Designing a nanobody against a bacterial rubredoxin-like domain

The target was a bacterial rubredoxin-like domain-containing protein: MWYCRVCGLEYDYSPWGGDERTPDHSICECCGIEFGYEDHTISSTRNYRQQWLSAGSKWFDPKRRPNNWDVSSQLGQVPISYR

The starting nanobody, numbered sequentially along its chain, was: QVQLQESGGGLVQAGGSLRLSCAASGSTDGIYRMGWYRQAPGKEREFVAGINFNGITKYADSVKGRFTISRDNAKNTVYLQMNSLKPEDTAVYYCAVRDLDVIGPLHFGDDGYSYWGQGTQVTVSS

Folding the sequences together gives this model.
């Protein structure tokens, strides 16, 4: 399983490819980042997350949000190096 | 197709302010990210600021604290408020948009922007 570097949303494929260096430039349905753009560096990832959380952690595609969704639990899935 | 119309450039003294605008028209439903780049004579084009559909912003280190990007989704317009201007801010400023409905050359130095404006000159005198 793979996880969004910003919000920790689980994917059954790697948005950064098998080498973690080939982003697909799709949009994370939860936090709304473009894979390969806002999440390219650790500092850019943290900057986006801070703003996203401050704005209320809203889903980019609200219809995809699970019932009983908990942002704190999902953030625990963020890869350690991108926290 | 998206068309971009920039305005607000001009000549200003150091320490002054300008506000750039860029209005997008045409098939605008797919616009995700809007941004500003600049290019000074003899230099490579460089990122200035970006804002995505959710209003989340990113700035170049050289402009943090002085420039503010904003957008009006109803008007499909992005703004760049430039305060505390310095002579080194002198450049042609380009508006750009990332349109999710366009599959194009996303990887060759463009940060994935689909359309670009013609540019507006900003000149900061001492």
């Amino acid at each position: 399983m793979w996880y969004c570097r910003v919000c920790g949303l689980e994917y059954d494929y790697s948005p950064w490819g098998g080498d973690e260096r080939t982003p697909d430039h799709s949009i994370c349905e939860c936090c709304g980042i473009e894979f390969g753009y806002e999440d390219h560096t650790i500092s850019s990832t943290r900057n986006y997350r801070q703003q996203w959380l401050s704005a209320g952690s809203k889903w980019f595609d609200p219809k995809r949000r699970p019932n009983n969704w908990d942002v704190s639990s999902q953030l625990g899935q963020v890869p350690i190096s991108y926290r | 197709q998206v068309q971009l119309q920039e305005s607000g450039g001009g000549l200003v003294q150091a320490g002054g302010s300008l506000r750039l605008s860029c209005a997008a028209s045409g098939s605008t439903d797919g616009i995700y990210r809007m941004g500003w780049y600049r290019q000074a004579p003899g230099k490579e084009r460089e990122f200035v600021a970006g804002i995505n559909f959710n209003g989340i912003t990113k700035y170049a280190d050289s402009v943090k604290g002085r420039f503010t990007i904003s957008r009006d989704n109803a008007k499909n317009t992005v703004y760049l408020q430039m305060n505390s201007l310095k002579p080194e801010d002198t450049a042609v400023y380009y508006c750009a948009v990332r349109d999710l409905d366009v599959i194009g050359p996303l990887h060759f130095g463009d940060d994935g922007y689909s359309y670009w404006g013609q540019g507006t000159q900003v000149t900061v005198s001492s």

Nothing was measured in a laboratory; every structure and outcome here is a computed prediction.

In the first round, once N52P and R98Y were introduced, the nanobody became a far weaker predicted binder than the starting design. Binder N52, in CDR2, had hydrogen-bonded to target Y48, and R98, in CDR3, had formed a salt bridge with target E34. Proline cannot donate a hydrogen bond and tyrosine lacks the charge, so either loss could explain why no reliable complex emerged.

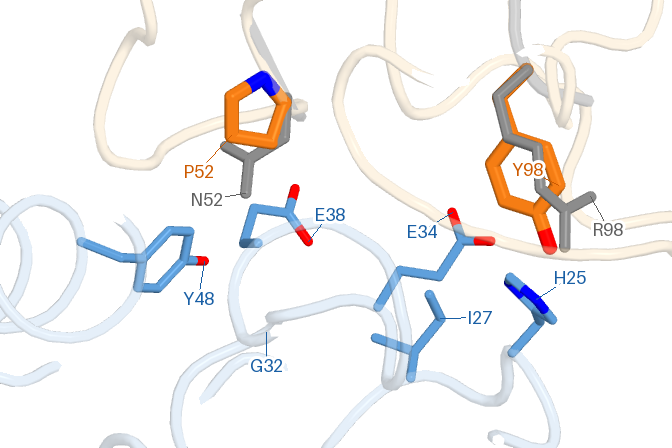
R98Y and N52P overlaid on the earlier pose near target E34 and Y48, with old side chains gray, new ones orange and target residues blue. The close-ups each come from a single predicted structure, whose polar contacts are dashed; the text counts only contacts that most of the models share.

Bearing Y32D and L100W, the nanobody was predicted to bind much less strongly. Its CDR1 residue Y32 had rested against target I27 and F60 and hydrogen-bonded to the target's G32 backbone, while L100 also touched I27. The variant's placement was uncertain, but a charge and a bulky ring may both suit this nonpolar patch poorly.

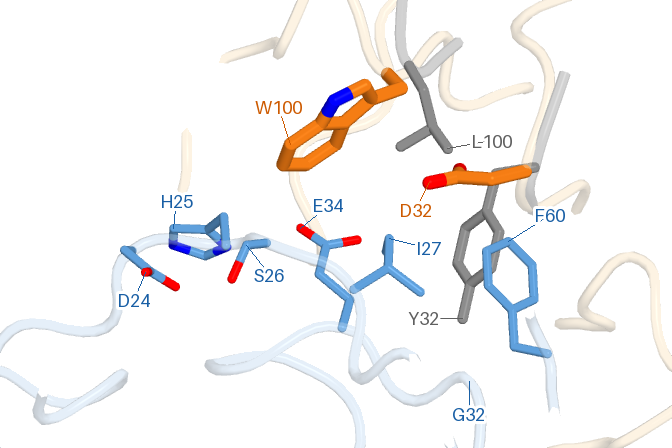
Y32D and L100W overlaid on the earlier pose near target I27, G32 and F60.

The F53E and R98L mutant was expected to bind far less avidly than the current lead, still the starting design. Binder F53 had packed against target F60. Glutamate put a charge in place of that aromatic partner, leucine could not keep the salt bridge to target E34, and no convincing binding mode remained.

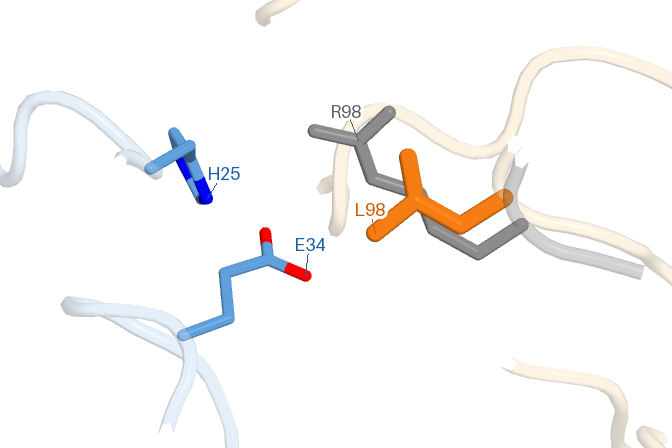
R98L beside target H25 and E34.

With R33I alone, the nanobody became a much weaker predicted binder. R33, in CDR1, had formed salt bridges with target E34 and E38 while lying against Y37. Isoleucine is too short and uncharged to do this, and the lack of a trustworthy complex suggested that these acids need a positive partner.

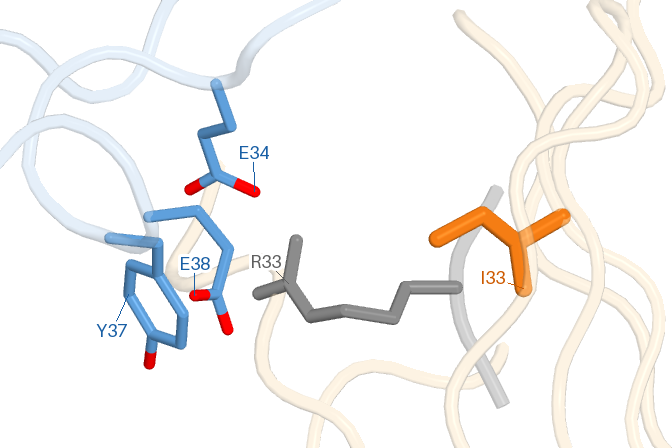
R33I with target E34, Y37 and E38.

Carrying N54R and L106V, the nanobody bound less strongly in the model. Binder N54 had grazed target C31, G32, Y48 and F60; arginine grazed C31, W52, K58, W59 and F60. Position 106 made no consistent contact either way, and the binder's own K58 gained packing and a backbone hydrogen bond with target Y37. These contacts did not explain the decline.

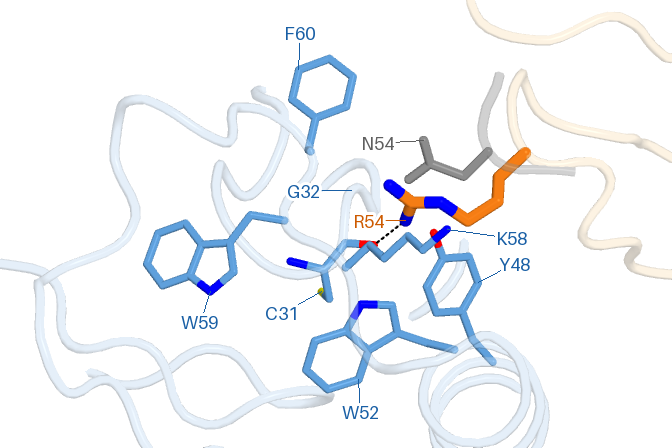
N54R among target C31, Y48, W52, K58, W59 and F60.

The N54H and R98N mutant was predicted to bind far less avidly than the current lead, with no dependable placement. Binder N54 had made only glancing contacts, whereas R98 had paired with target E34. Every variant lacking R98 had fared badly, which pointed to that salt bridge, although each also carried another replacement.

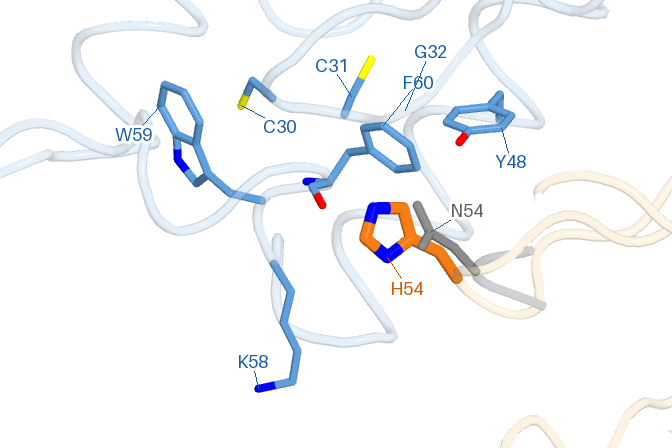
N54H near target C31, G32, Y48 and F60.

Once P105N was introduced, the nanobody became a tighter predicted binder, and this variant became the current lead. Neither residue at this CDR3 position touched the target consistently, so contacts offered no explanation. Removing proline's backbone constraint may have let the loop settle differently.

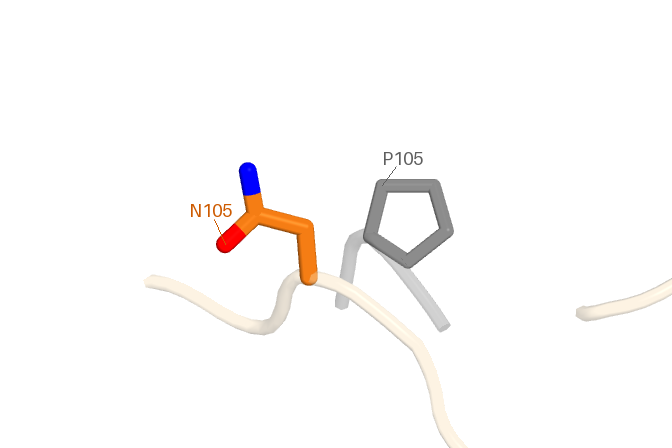
P105N, with no target residue close enough to be drawn.

Bearing I103P and G104P, the nanobody was computed to bind more strongly, and both were carried forward. Neither CDR3 position had made lasting contact before. Now P104 packed against target H25, P103 stayed clear, and binder Y113 regained a hydrogen bond to target Y37 seen in the starting design. Adjacent prolines may have stiffened the loop in a useful shape, but their contributions could not be separated.

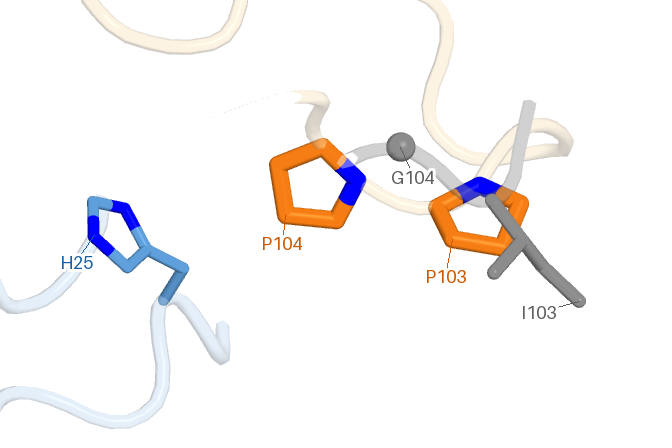
G104P and I103P beside target H25.

The N52G and I56L mutant was expected to bind much less avidly than the current lead. Binder N52 had by now been hydrogen-bonding to target E38, while I56 nestled against Y48, Q51 and W52 on a target helix. Glycine removed the polar side chain and leucine moved the hydrophobic branch point; either could account for the absence of a credible complex.

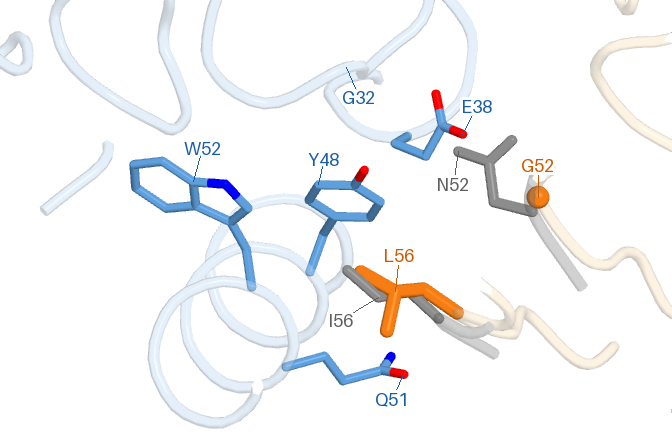
I56L and N52G near target E38, Y48, Q51 and W52.

With K58Y and D101R, the nanobody became a tighter predicted binder and the new lead. Binder K58 had only brushed target Y37, S44 and N47. Tyrosine hydrogen-bonded to target E38 and packed against E38 and Y48, using both hydroxyl and ring. Position 101 had no stable contact before or after, and binder D111 lost its packing on target Y37. Tyrosine offered the more visible explanation, though arginine might also have helped against this acidic target.

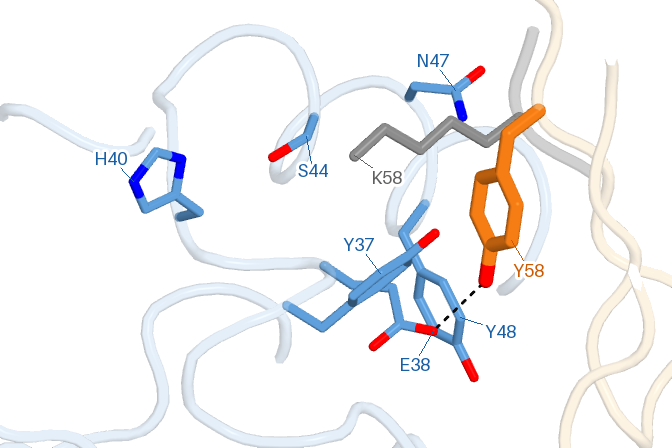
K58Y among target Y37, E38, S44, N47 and Y48.

Carrying R33H and Y113R, the nanobody was predicted to bind far less strongly and could not be placed with confidence. Binder Y113 had by then only skimmed target Y37, but R33 had bridged E34 and E38. Histidine is shorter and mostly neutral, so the result fitted the earlier one with isoleucine, although Y113R may have contributed.

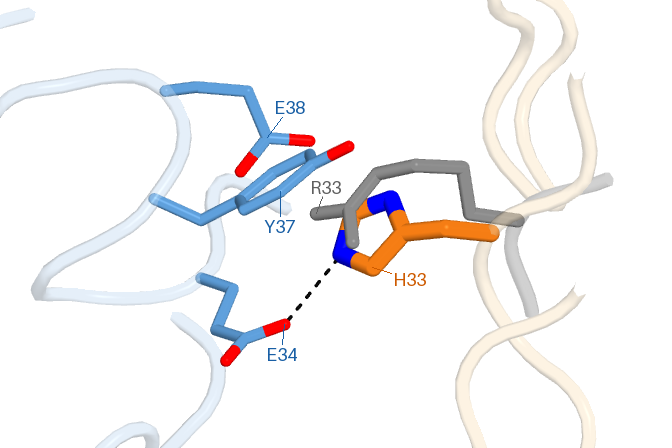
R33H with target E34, Y37 and E38.

The I56R and Y58V mutant was expected to bind far less avidly than the current lead. Arginine brought a charge to where binder I56 had met target Y48, Q51 and W52, and valine lacked the ring and hydroxyl that had engaged E38 and Y48. No reliable complex was found, perhaps because both contacts with the helix suffered.

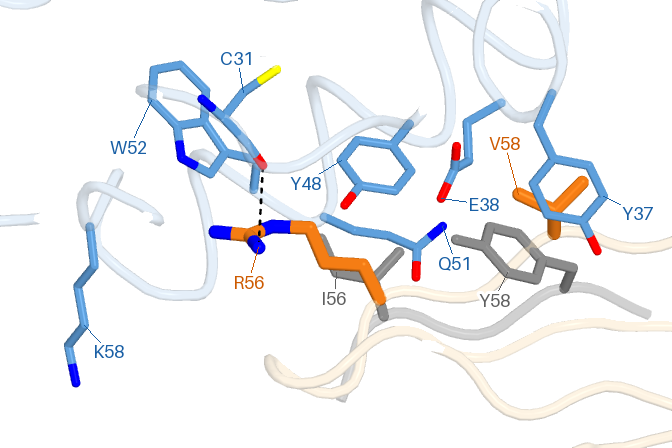
I56R and Y58V near target E38, Y48, Q51 and W52.

Once Y58L was introduced, the nanobody became a weaker predicted binder. Leucine lost the hydrogen bond to target E38 and the packing against E38 and Y48, merely brushing Y37, S44 and N47 as lysine had. New packing of binder R98 on target E34 did not compensate. This single replacement supported a role for tyrosine beyond being hydrophobic.

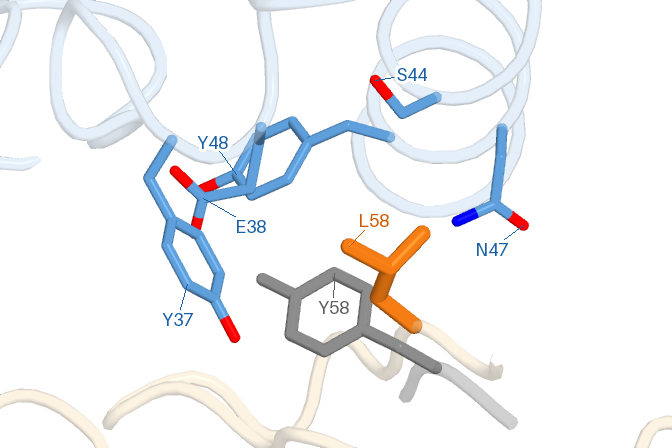
Y58L among target Y37, E38, S44, N47 and Y48.

Bearing N52D and D111M, the nanobody bound much less strongly in the model, with no well-defined placement. Binder D111 had only just reached target Y37, while N52 had hydrogen-bonded to E38. Aspartate would trade that donor for a negative charge beside another acid, a plausible cause, though it was not tested alone.

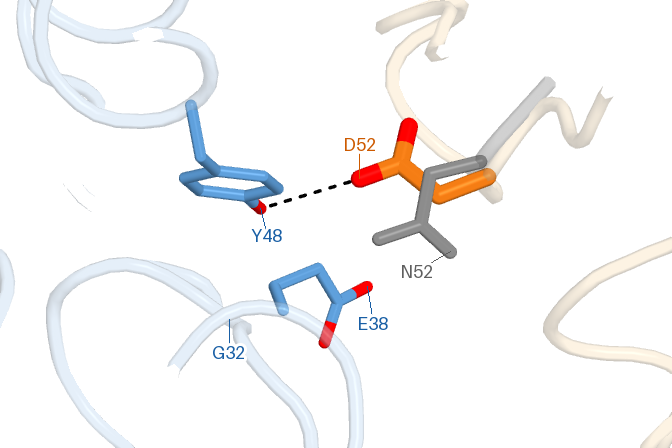
N52D near target G32, E38 and Y48.

The N54D and I56L mutant was predicted to bind far less avidly than the current lead. In that lead, binder N54 hydrogen-bonded to target Y48, and I56 packed against Y48, Q51 and W52. As in the other round with I56L, no convincing complex emerged. Leucine may fit the helix poorly, but the added charge could also have been responsible.

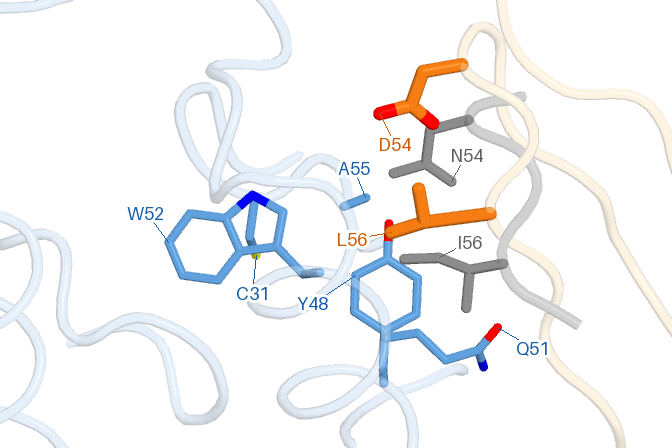
I56L and N54D near target C31, Y48, Q51 and W52.

With Y32T and N54G, the nanobody became a much weaker predicted binder. Its Y32 had packed on target I27 and E34 and hydrogen-bonded to the backbone of G32 and E34; threonine scarcely reached I27. Glycine gave up N54's bond to target Y48, and binder N52 switched from E38 to Y48. Binder R33 lost its salt bridge to E38 and F53 its packing on target G32, while D111 regained packing on Y37. Shrinking both side chains apparently loosened the surrounding network.

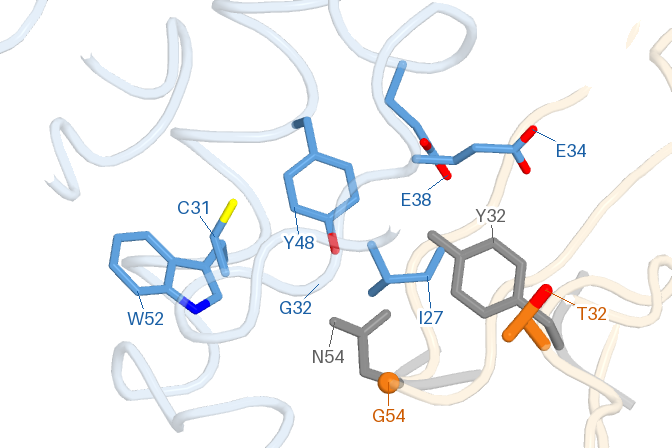
Y32T and N54G among target I27, G32, E34, E38 and Y48.

The best design carried K58Y, D101R, I103P, G104P and P105N. It had a confidently modelled interface and was predicted to bind far more strongly than the starting nanobody.

Its sequence was: QVQLQESGGGLVQAGGSLRLSCAASGSTDGIYRMGWYRQAPGKEREFVAGINFNGITYYADSVKGRFTISRDNAKNTVYLQMNSLKPEDTAVYYCAVRDLRVPPNLHFGDDGYSYWGQGTQVTVSS

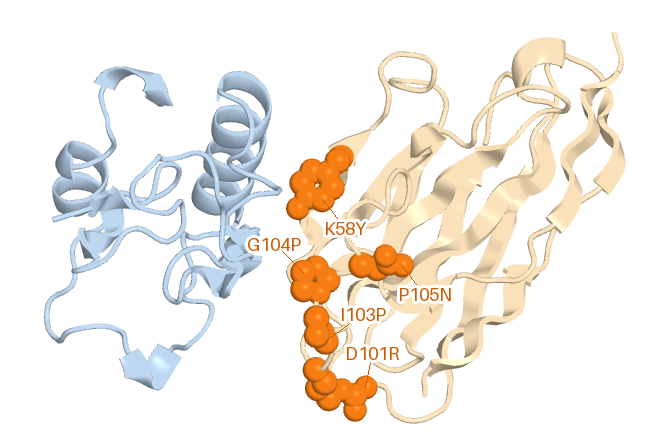
The final complex, with the target pale blue, the binder pale orange and side chains differing from the start as orange spheres.

The predictions favored a binder that answered the target's acids, E34 and E38, with arginines at 33 and 98 and hydrogen bonds from N52 and Y58. Against the target helix, they favored hydrophobic I56 on Y48, Q51 and W52, the ring of Y58 and the amide of N54 at Y48, and backbone hydrogen bonds from T57 to N47 and Q51. Aromatic Y32 and aliphatic L100 covered target I27, aromatic F53 covered G32 and F60, and nonpolar P104 and L106 rested on H25. Binder positions 101 and 103 to 105 left room for improvement despite making little contact.

The predictions argued against removing either interface arginine, shrinking the tyrosines at 32 and 58, placing acids at 32 or 52 to 54, or replacing I56, even with leucine. Among these cautions, only those for R33 and Y58 rested on single replacements; the others were inferred from pairs.